A nanobody against an SprT-like domain-containing protein

The target was an SprT-like domain-containing protein from Flavobacteriales.

Target sequence: MDQNIATYIPEAAQGQIHTLLNDKDLQITVKKDRKTRHGDYRKLKNGGHQITVNASLNPCRFLVTLLHEIAHYHAYQFYGNGIKPHGLEWKQMFQKVLVPGVSRDA

Starting nanobody, numbered sequentially along the chain: QVQLQESGGGLVQAGGSLRLSCAASGRTSSVSATGWFRQAPGKEREFVAAIELSLGFPYDADSVKGRFAISRDNAKNTVYLQMNSLKPEDTAVYYCAAAERKYNLRNEGEYDYWGQGTQVTVSS

Predicted structure:
């Protein structure tokens, strides 16, 4: 279930995040605060993907947490199964998502 | 149901540049990612670069990182591979491929549609 995640992030980032909401394979859900984690990425049984992020994070913290989980999504898309969750593959993707304008429009 | 047409290949001197294009037609809304693969004589086909089309997020093989750049123009259903600082070892037939599923995109087996290939030859 998608929520209006734009309200939880800095205004400058809303355009990039809005595009994620159109990805039919990815569900982004804002959760009431969990004590054990601020965000989560998992593969769903139906082949889809879910990212969750805690609602009470300040906007910058919310964005960084979201991008952390998006890096897992991209690592899966490129490397498939069998990589370490925070190994070199994830770190490379996280560095890429942190760079403004990583999208490669021609 | 998806047709891919490569263009932009040719002969170039080492250190030079080329830009390959991959134009998609047919049922293009089903395509979630586009990749480039290459095959040199006597070698197996290898991954070069890919781009997932929803976000425009690129992926590169280590052998071309910093020299090649993949990009997309969704309005034209076209993906480009800009190849700079070309070396003789980049000589190969370059194939465009499209995948409906965004999974394990470095693996050629995950791609559903393929172009005919375009020759790139880099002379010393």
């Amino acid at each position: 279930m998608d929520q209006n995640i734009a309200t939880y992030i800095p205004e400058a980032a809303q355009g990039q995040i809005h595009t994620l909401l159109n990805d039919k394979d990815l569900q982004i859900t804002v959760k009431k605060d969990r004590k054990t984690r601020h965000g989560d990425y998992r593969k769903l049984k139906n082949g889809g993907h879910q990212i969750t992020v805690n609602a009470s994070l300040n906007p910058c913290r919310f964005l960084v947490t979201l991008l952390h989980e998006i890096a897992h999504y991209h690592a899966y898309q490129f490397y498939g199964n069998g990589i370490k969750p925070h190994g070199l593959e994830w770190k490379q993707m996280f560095q890429k998502v942190l760079v403004p304008g990583v999208s490669r429009d021609a | 149901q998806v047709q891919l047409q490569e263009s932009g290949g040719g002969l170039v001197q080492a250190g030079g540049s080329l830009r390959l294009s991959c134009a998609a037609s047919g049922r293009t809304s089903s395509v979630s990612a586009t990749g480039w693969f290459r095959q040199a004589p006597g070698k197996e086909r290898e991954f070069v670069a890919a781009i997932e089309l929803s976000l425009g997020f690129p992926y590169d093989a280590d052998s071309v990182k910093g020299r090649f750049a993949i990009s997309r123009d969704n309005a034209k259903n076209t993906v480009y591979l800009q190849m700079n600082s070309l070396k003789p070892e980049d000589t190969a037939v370059y194939y465009c491929a499209a995948a409906e599923r965004k999974y394990n995109l470095r693996n050629e087996g995950e791609y559903d549609y393929w172009g005919q290939g375009t020759q790139v030859t880099v002379s010393s």

All structures and binding effects described here came from computation, not measurement.

Against the target, the nanobody's Phe57Met mutant was predicted to perform worse than its parent, the starting design. In CDR2, Phe57 had rested against target His74, Met93, Lys96, Val97 and Val102. The mutant could not be placed reliably, but a flexible chain probably filled this largely nonpolar site less well than a ring.

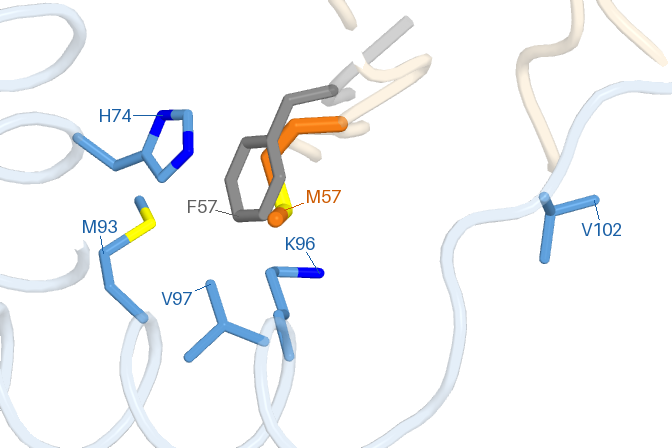
Phe57Met, with the old side chain gray, the new one orange, and target His74, Met93, Lys96, Val97 and Val102 blue. Each close-up shows one of several predicted models, with close polar atoms joined by dashes; the text goes by what most predictions agree on, which may be fewer bonds.

According to the prediction, the Lys102Ser mutant bound far worse than the parent. This CDR3 lysine had formed a salt bridge with target Asp23, hydrogen-bonded to Tyr73 and touched Gln77. No dependable structure emerged, though serine presumably lacked the necessary reach and charge.

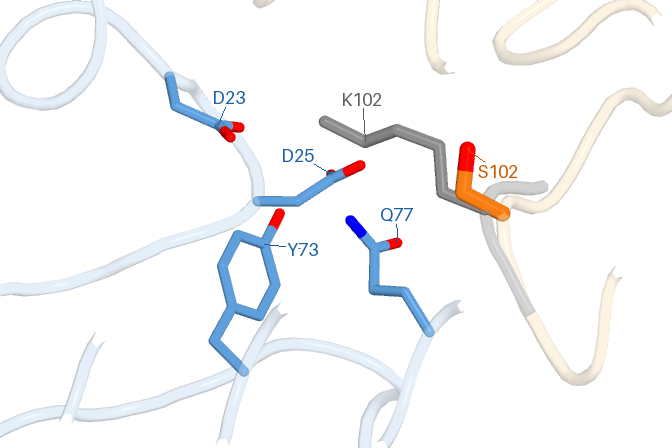
Lys102Ser beside target Asp23, Asp25, Tyr73 and Gln77.

There was reason to expect that Tyr103Met weakened binding. The CDR3 tyrosine had lain against target Tyr76, Gly80 and Asn81, hydrogen-bonding to the last. Methionine has neither ring nor hydroxyl, a plausible cause, although its placement was uncertain.

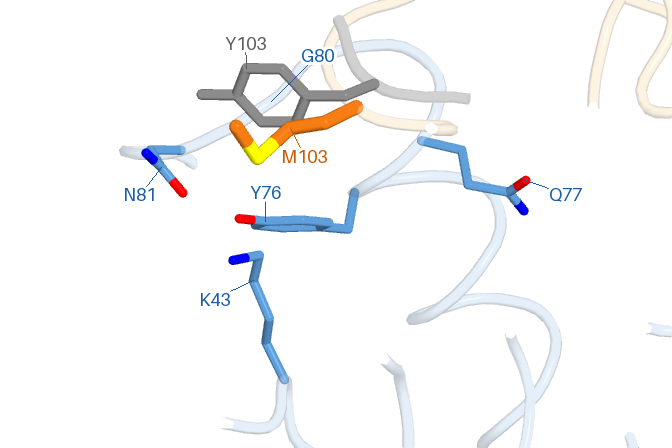
Tyr103Met beside target Tyr76, Gly80 and Asn81.

Judged against the parent, the modelled hold of Tyr59Phe with Lys102His was far looser. In CDR2, Tyr59 had touched target His74, Phe78 and Met93 and hydrogen-bonded to His74. The edits removed its hydroxyl and gave target Asp23 a shorter, mostly neutral partner. The new contacts were unresolved, and neither edit could be singled out.

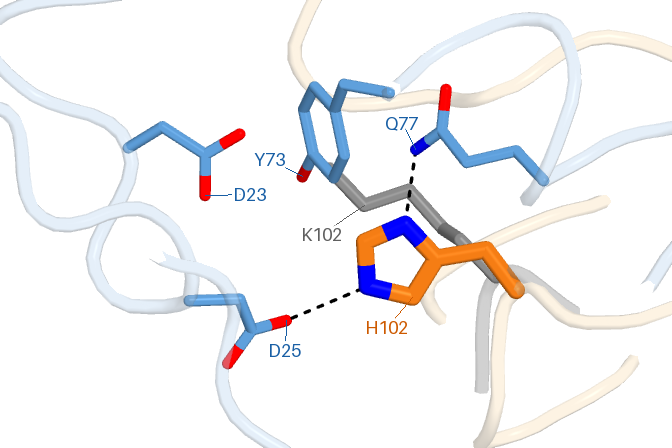
Lys102His beside target Asp23, Asp25, Tyr73 and Gln77.

With Leu55Thr and Tyr59Thr, both in CDR2, predicted affinity increased. Thr55 kept leucine's contact with target Leu20 and its backbone hydrogen bond to Ser103, but left Thr19. Thr59 retained only target Phe78. Elsewhere, binder Ser54 gained hydrogen bonds to target Asn22, binder Ala50 replaced Phe47 against target Phe78, and binder Pro58 lost its bond to target Lys96. Smaller side chains may have let the loop settle differently. Both edits were carried forward in the new parent.

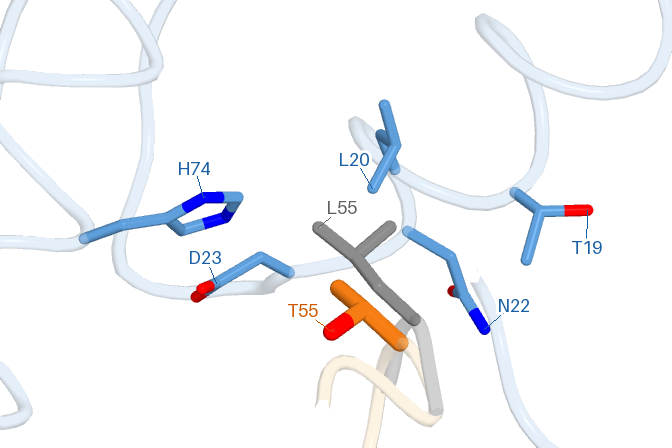
Leu55Thr beside target Thr19, Leu20 and Asn22.

The Tyr103Ile edit made the nanobody bind far worse in the prediction. Tyrosine had bonded to target Asn81, including its backbone. A short, branched hydrocarbon probably could not stand in for it, though the mutant's arrangement remained unclear.

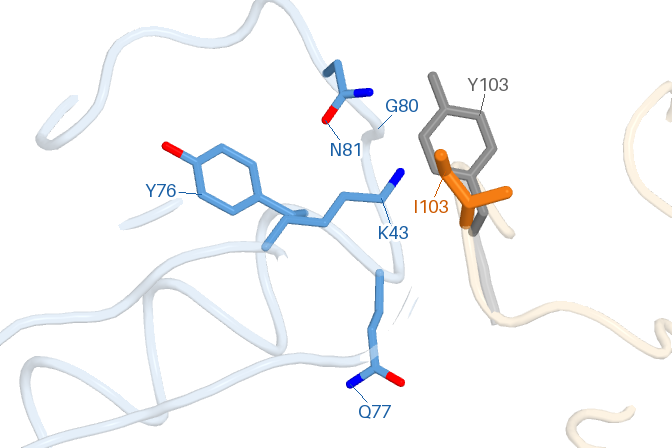
Tyr103Ile beside target Tyr76, Gly80 and Asn81.

The form carrying Phe57Tyr and Tyr103Phe was predicted to perform far worse than the parent. It added a hydroxyl to the ring near target Met93 and Val97 and removed one from the ring beside target Asn81. Either could have been costly, and no trustworthy structure distinguished them.

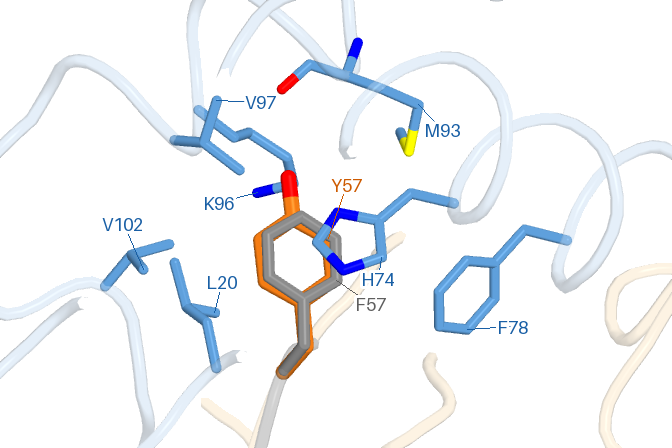
Phe57Tyr, laid onto the parent's pose, among target His74, Phe78, Met93 and Val97.

According to the prediction, the mutant combining Leu105Met and Arg106Gly bound worse. Both CDR3 positions kept their backbone hydrogen bonds, but position 105 stopped packing against target Gln77, and glycine gave up arginine's packing against target Phe78 and Tyr79. Among other shifts, binder Lys102 lost a salt bridge with target Asp25. Backbone bonding apparently could not compensate for the missing side-chain contacts.

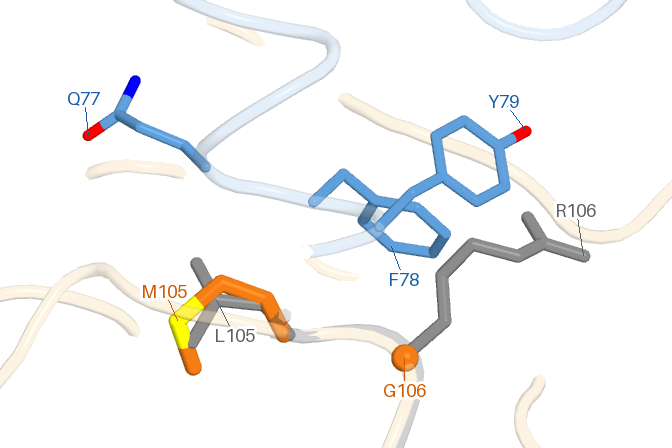
Leu105Met and Arg106Gly beside target Gln77, Phe78 and Tyr79.

There was reason to expect that Glu52Leu strengthened binding. The CDR2 glutamate had held a negative charge near target Asp23, whereas leucine leaned on target Phe78. Relief of repulsion and added nonpolar contact probably both helped. Binder Arg101 also gained a hydrogen bond to target Tyr76, while binder Leu105 lost its packing against target Gln77. This mutant became the parent.

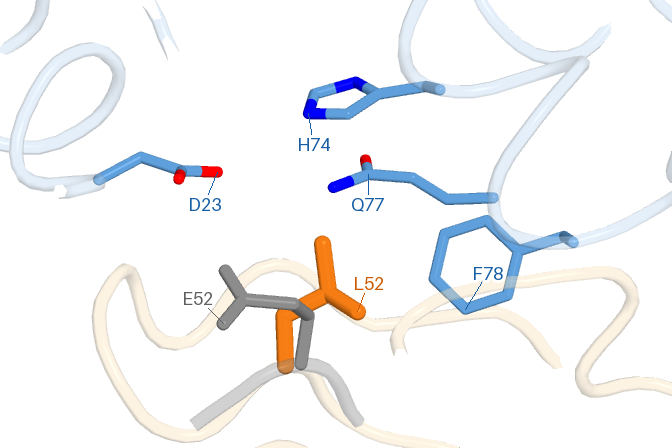
Glu52Leu beside target Asp23, His74, Gln77 and Phe78.

Judged against that parent, the computed hold of Leu52Lys with Gly56Tyr was far looser. Lys52 still met target Phe78 and added a salt bridge to Asp23 and a hydrogen bond to Gln77. Tyr56, however, touched target Ser103 and lost glycine's backbone bond to Arg104. Binder Thr55, Phe57 and Pro58 also lost contacts with that target loop. A bulky replacement for glycine may have disturbed CDR2, although neither edit was tested alone.

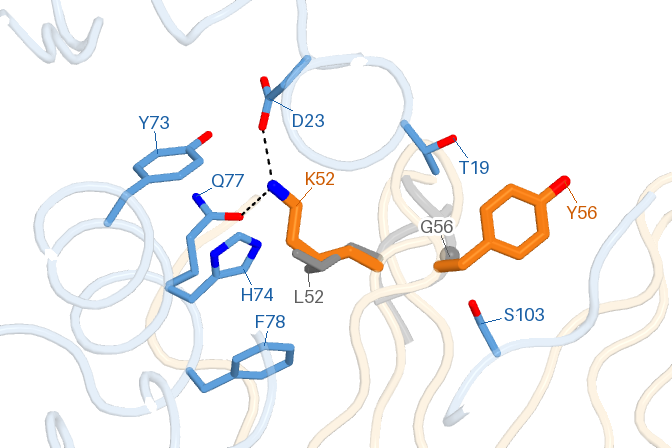
Leu52Lys and Gly56Tyr beside target Asp23, Gln77, Phe78 and Ser103.

With Thr55Val, predicted affinity roughly matched the parent's. The similarly shaped valine kept the contacts with target Leu20 and Asn22 and the backbone bond to Ser103, suggesting that threonine's hydroxyl mattered little. The parent retained threonine.

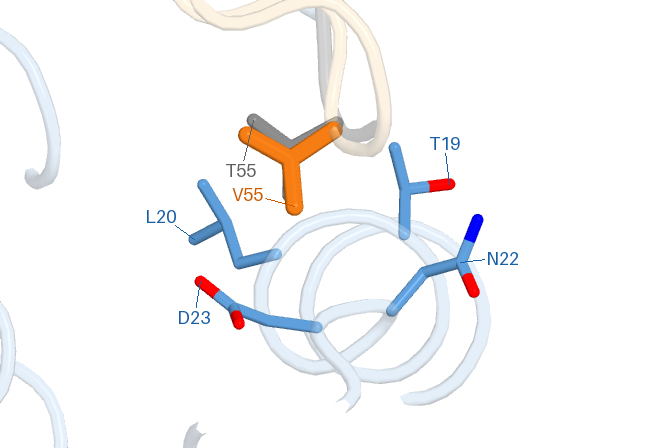
Thr55Val beside target Thr19, Leu20, Asn22 and Asp23.

The Tyr103Leu edit made modelled binding far worse. Leucine still touched target Tyr76 but lost Gly80 and Asn81, and binder Arg101 and Asn104 lost their hydrogen bonds to target Tyr76. Tyrosine therefore seemed to steady its CDR3 neighbours as well.

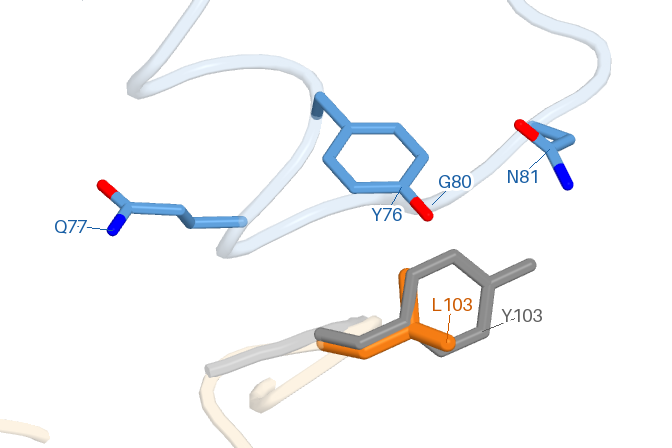
Tyr103Leu beside target Tyr76, Gly80 and Asn81.

The form carrying Arg101Phe and Leu105Ile was predicted to perform far worse than the parent. In CDR3, Phe101 surrendered arginine's hydrogen bond to target Tyr76 and found no lasting partner, while binder Asn104 lost its backbone bond to the same residue. Ile105 preserved leucine's contacts with target Gln77 and Phe78. This pointed toward position 101 without excluding a cost from isoleucine's branching.

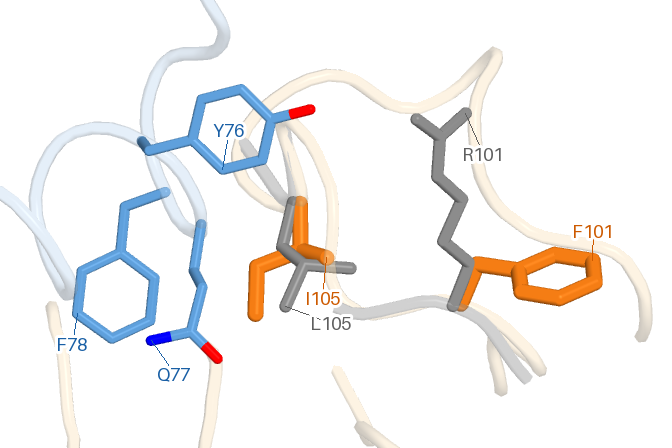
Arg101Phe and Leu105Ile beside target Tyr76, Gln77 and Phe78.

According to the prediction, the mutant combining Phe57Tyr and Leu105Tyr bound far worse. Both original side chains had pressed against target Phe78. Extra bulk and polarity may have suited these sites poorly, but the complex was too uncertain to assign a cause.

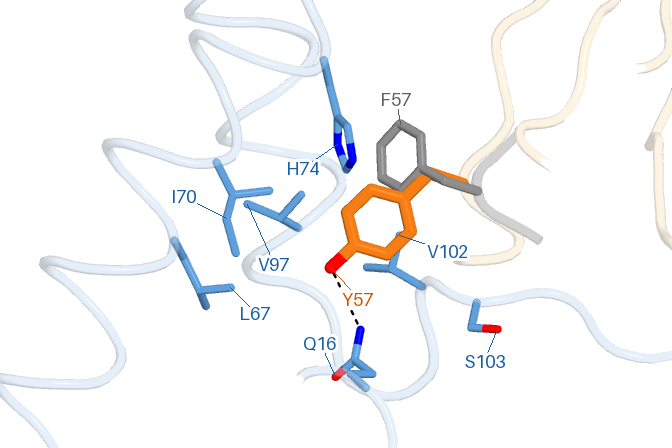
Phe57Tyr beside target Leu67, Ile70, His74, Val97 and Val102.

There was reason to expect that Tyr103His weakened binding. Histidine kept contact with target Tyr76 but not Gly80 or Asn81, and binder Arg101 again lost its hydrogen bond. A polar ring was apparently insufficient without tyrosine's reach.

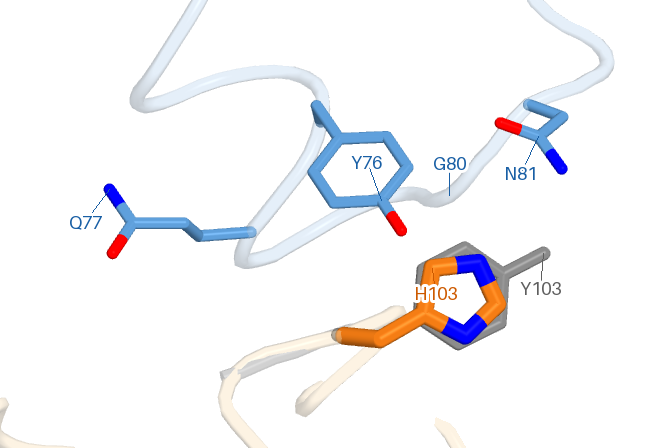
Tyr103His beside target Tyr76, Gly80 and Asn81.

Judged against the parent, the predicted hold of Phe57Trp was far looser. Tryptophan gained a hydrogen bond to target His74 but lost Met93. Binder Gly56 and framework Arg72 lost backbone bonds to target Arg104, and framework Ser71 parted from target Ala106. The larger ring may have pushed these segments apart.

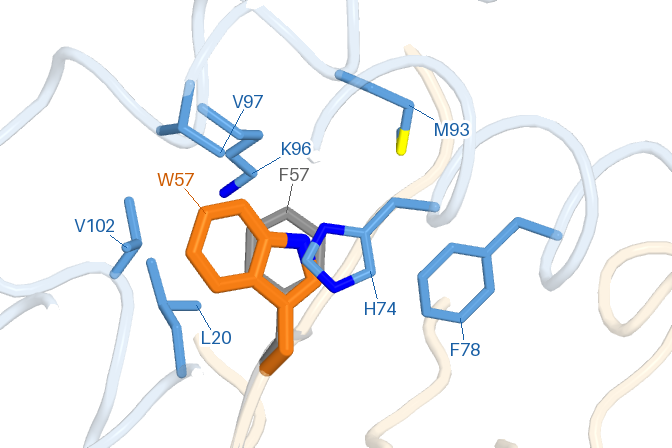
Phe57Trp among target His74, Phe78, Met93, Lys96, Val97 and Val102.

With Leu52Arg and Ser54Arg, computed affinity decreased sharply. Leu52 had rested on target Phe78, and Ser54 had hydrogen-bonded to target Asn22. Two long, charged side chains may have crowded CDR2 despite the acidic target residues nearby, but no reliable structure showed this.

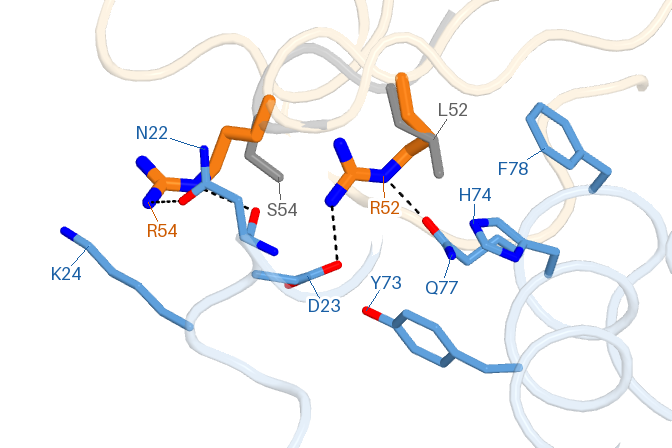
Leu52Arg and Ser54Arg beside target Asn22, Asp23, Lys24 and Phe78.

The best design overall carried Glu52Leu, Leu55Thr and Tyr59Thr. It was predicted to bind far better than the starting nanobody, with moderate confidence in the modelled interface.

Final sequence: QVQLQESGGGLVQAGGSLRLSCAASGRTSSVSATGWFRQAPGKEREFVAAILLSTGFPTDADSVKGRFAISRDNAKNTVYLQMNSLKPEDTAVYYCAAAERKYNLRNEGEYDYWGQGTQVTVSS

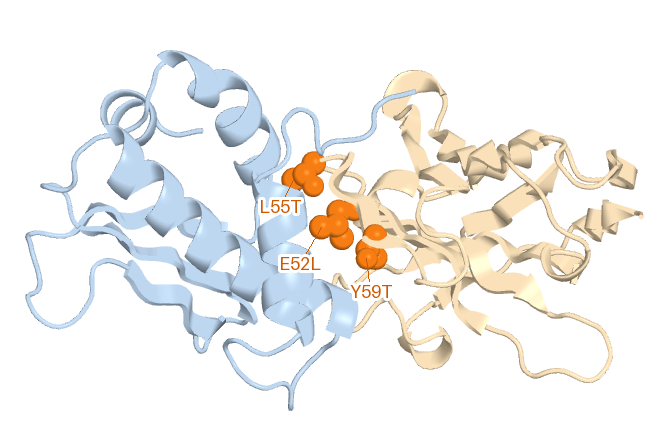
The whole final complex, with the target pale blue, the binder pale orange and the side chains that differ from the start as orange spheres.

In CDR2, the predictions favored nonpolar leucine at binder position 52, against target Phe78, over an acid near target Asp23. They preferred phenylalanine at 57 to methionine or tryptophan. Threonines at 55 and 59 helped as a pair, and valine served about equally at 55. The best design also kept small Ser54 and Gly56, with backbone bonds from Gly56 and framework Arg72 securing the target loop around Arg104.

In CDR3, they favored a long, positive lysine at 102, facing target Asp23 and Asp25, and tyrosine at 103, reaching target Asn81. Binder Arg101, Leu105 and Arg106 also appeared worth keeping, though only paired edits tested them. The changes to avoid were those that shortened these CDR3 side chains or added CDR2 bulk at the expense of backbone hydrogen bonds, even when a new salt bridge or hydrogen bond came in exchange.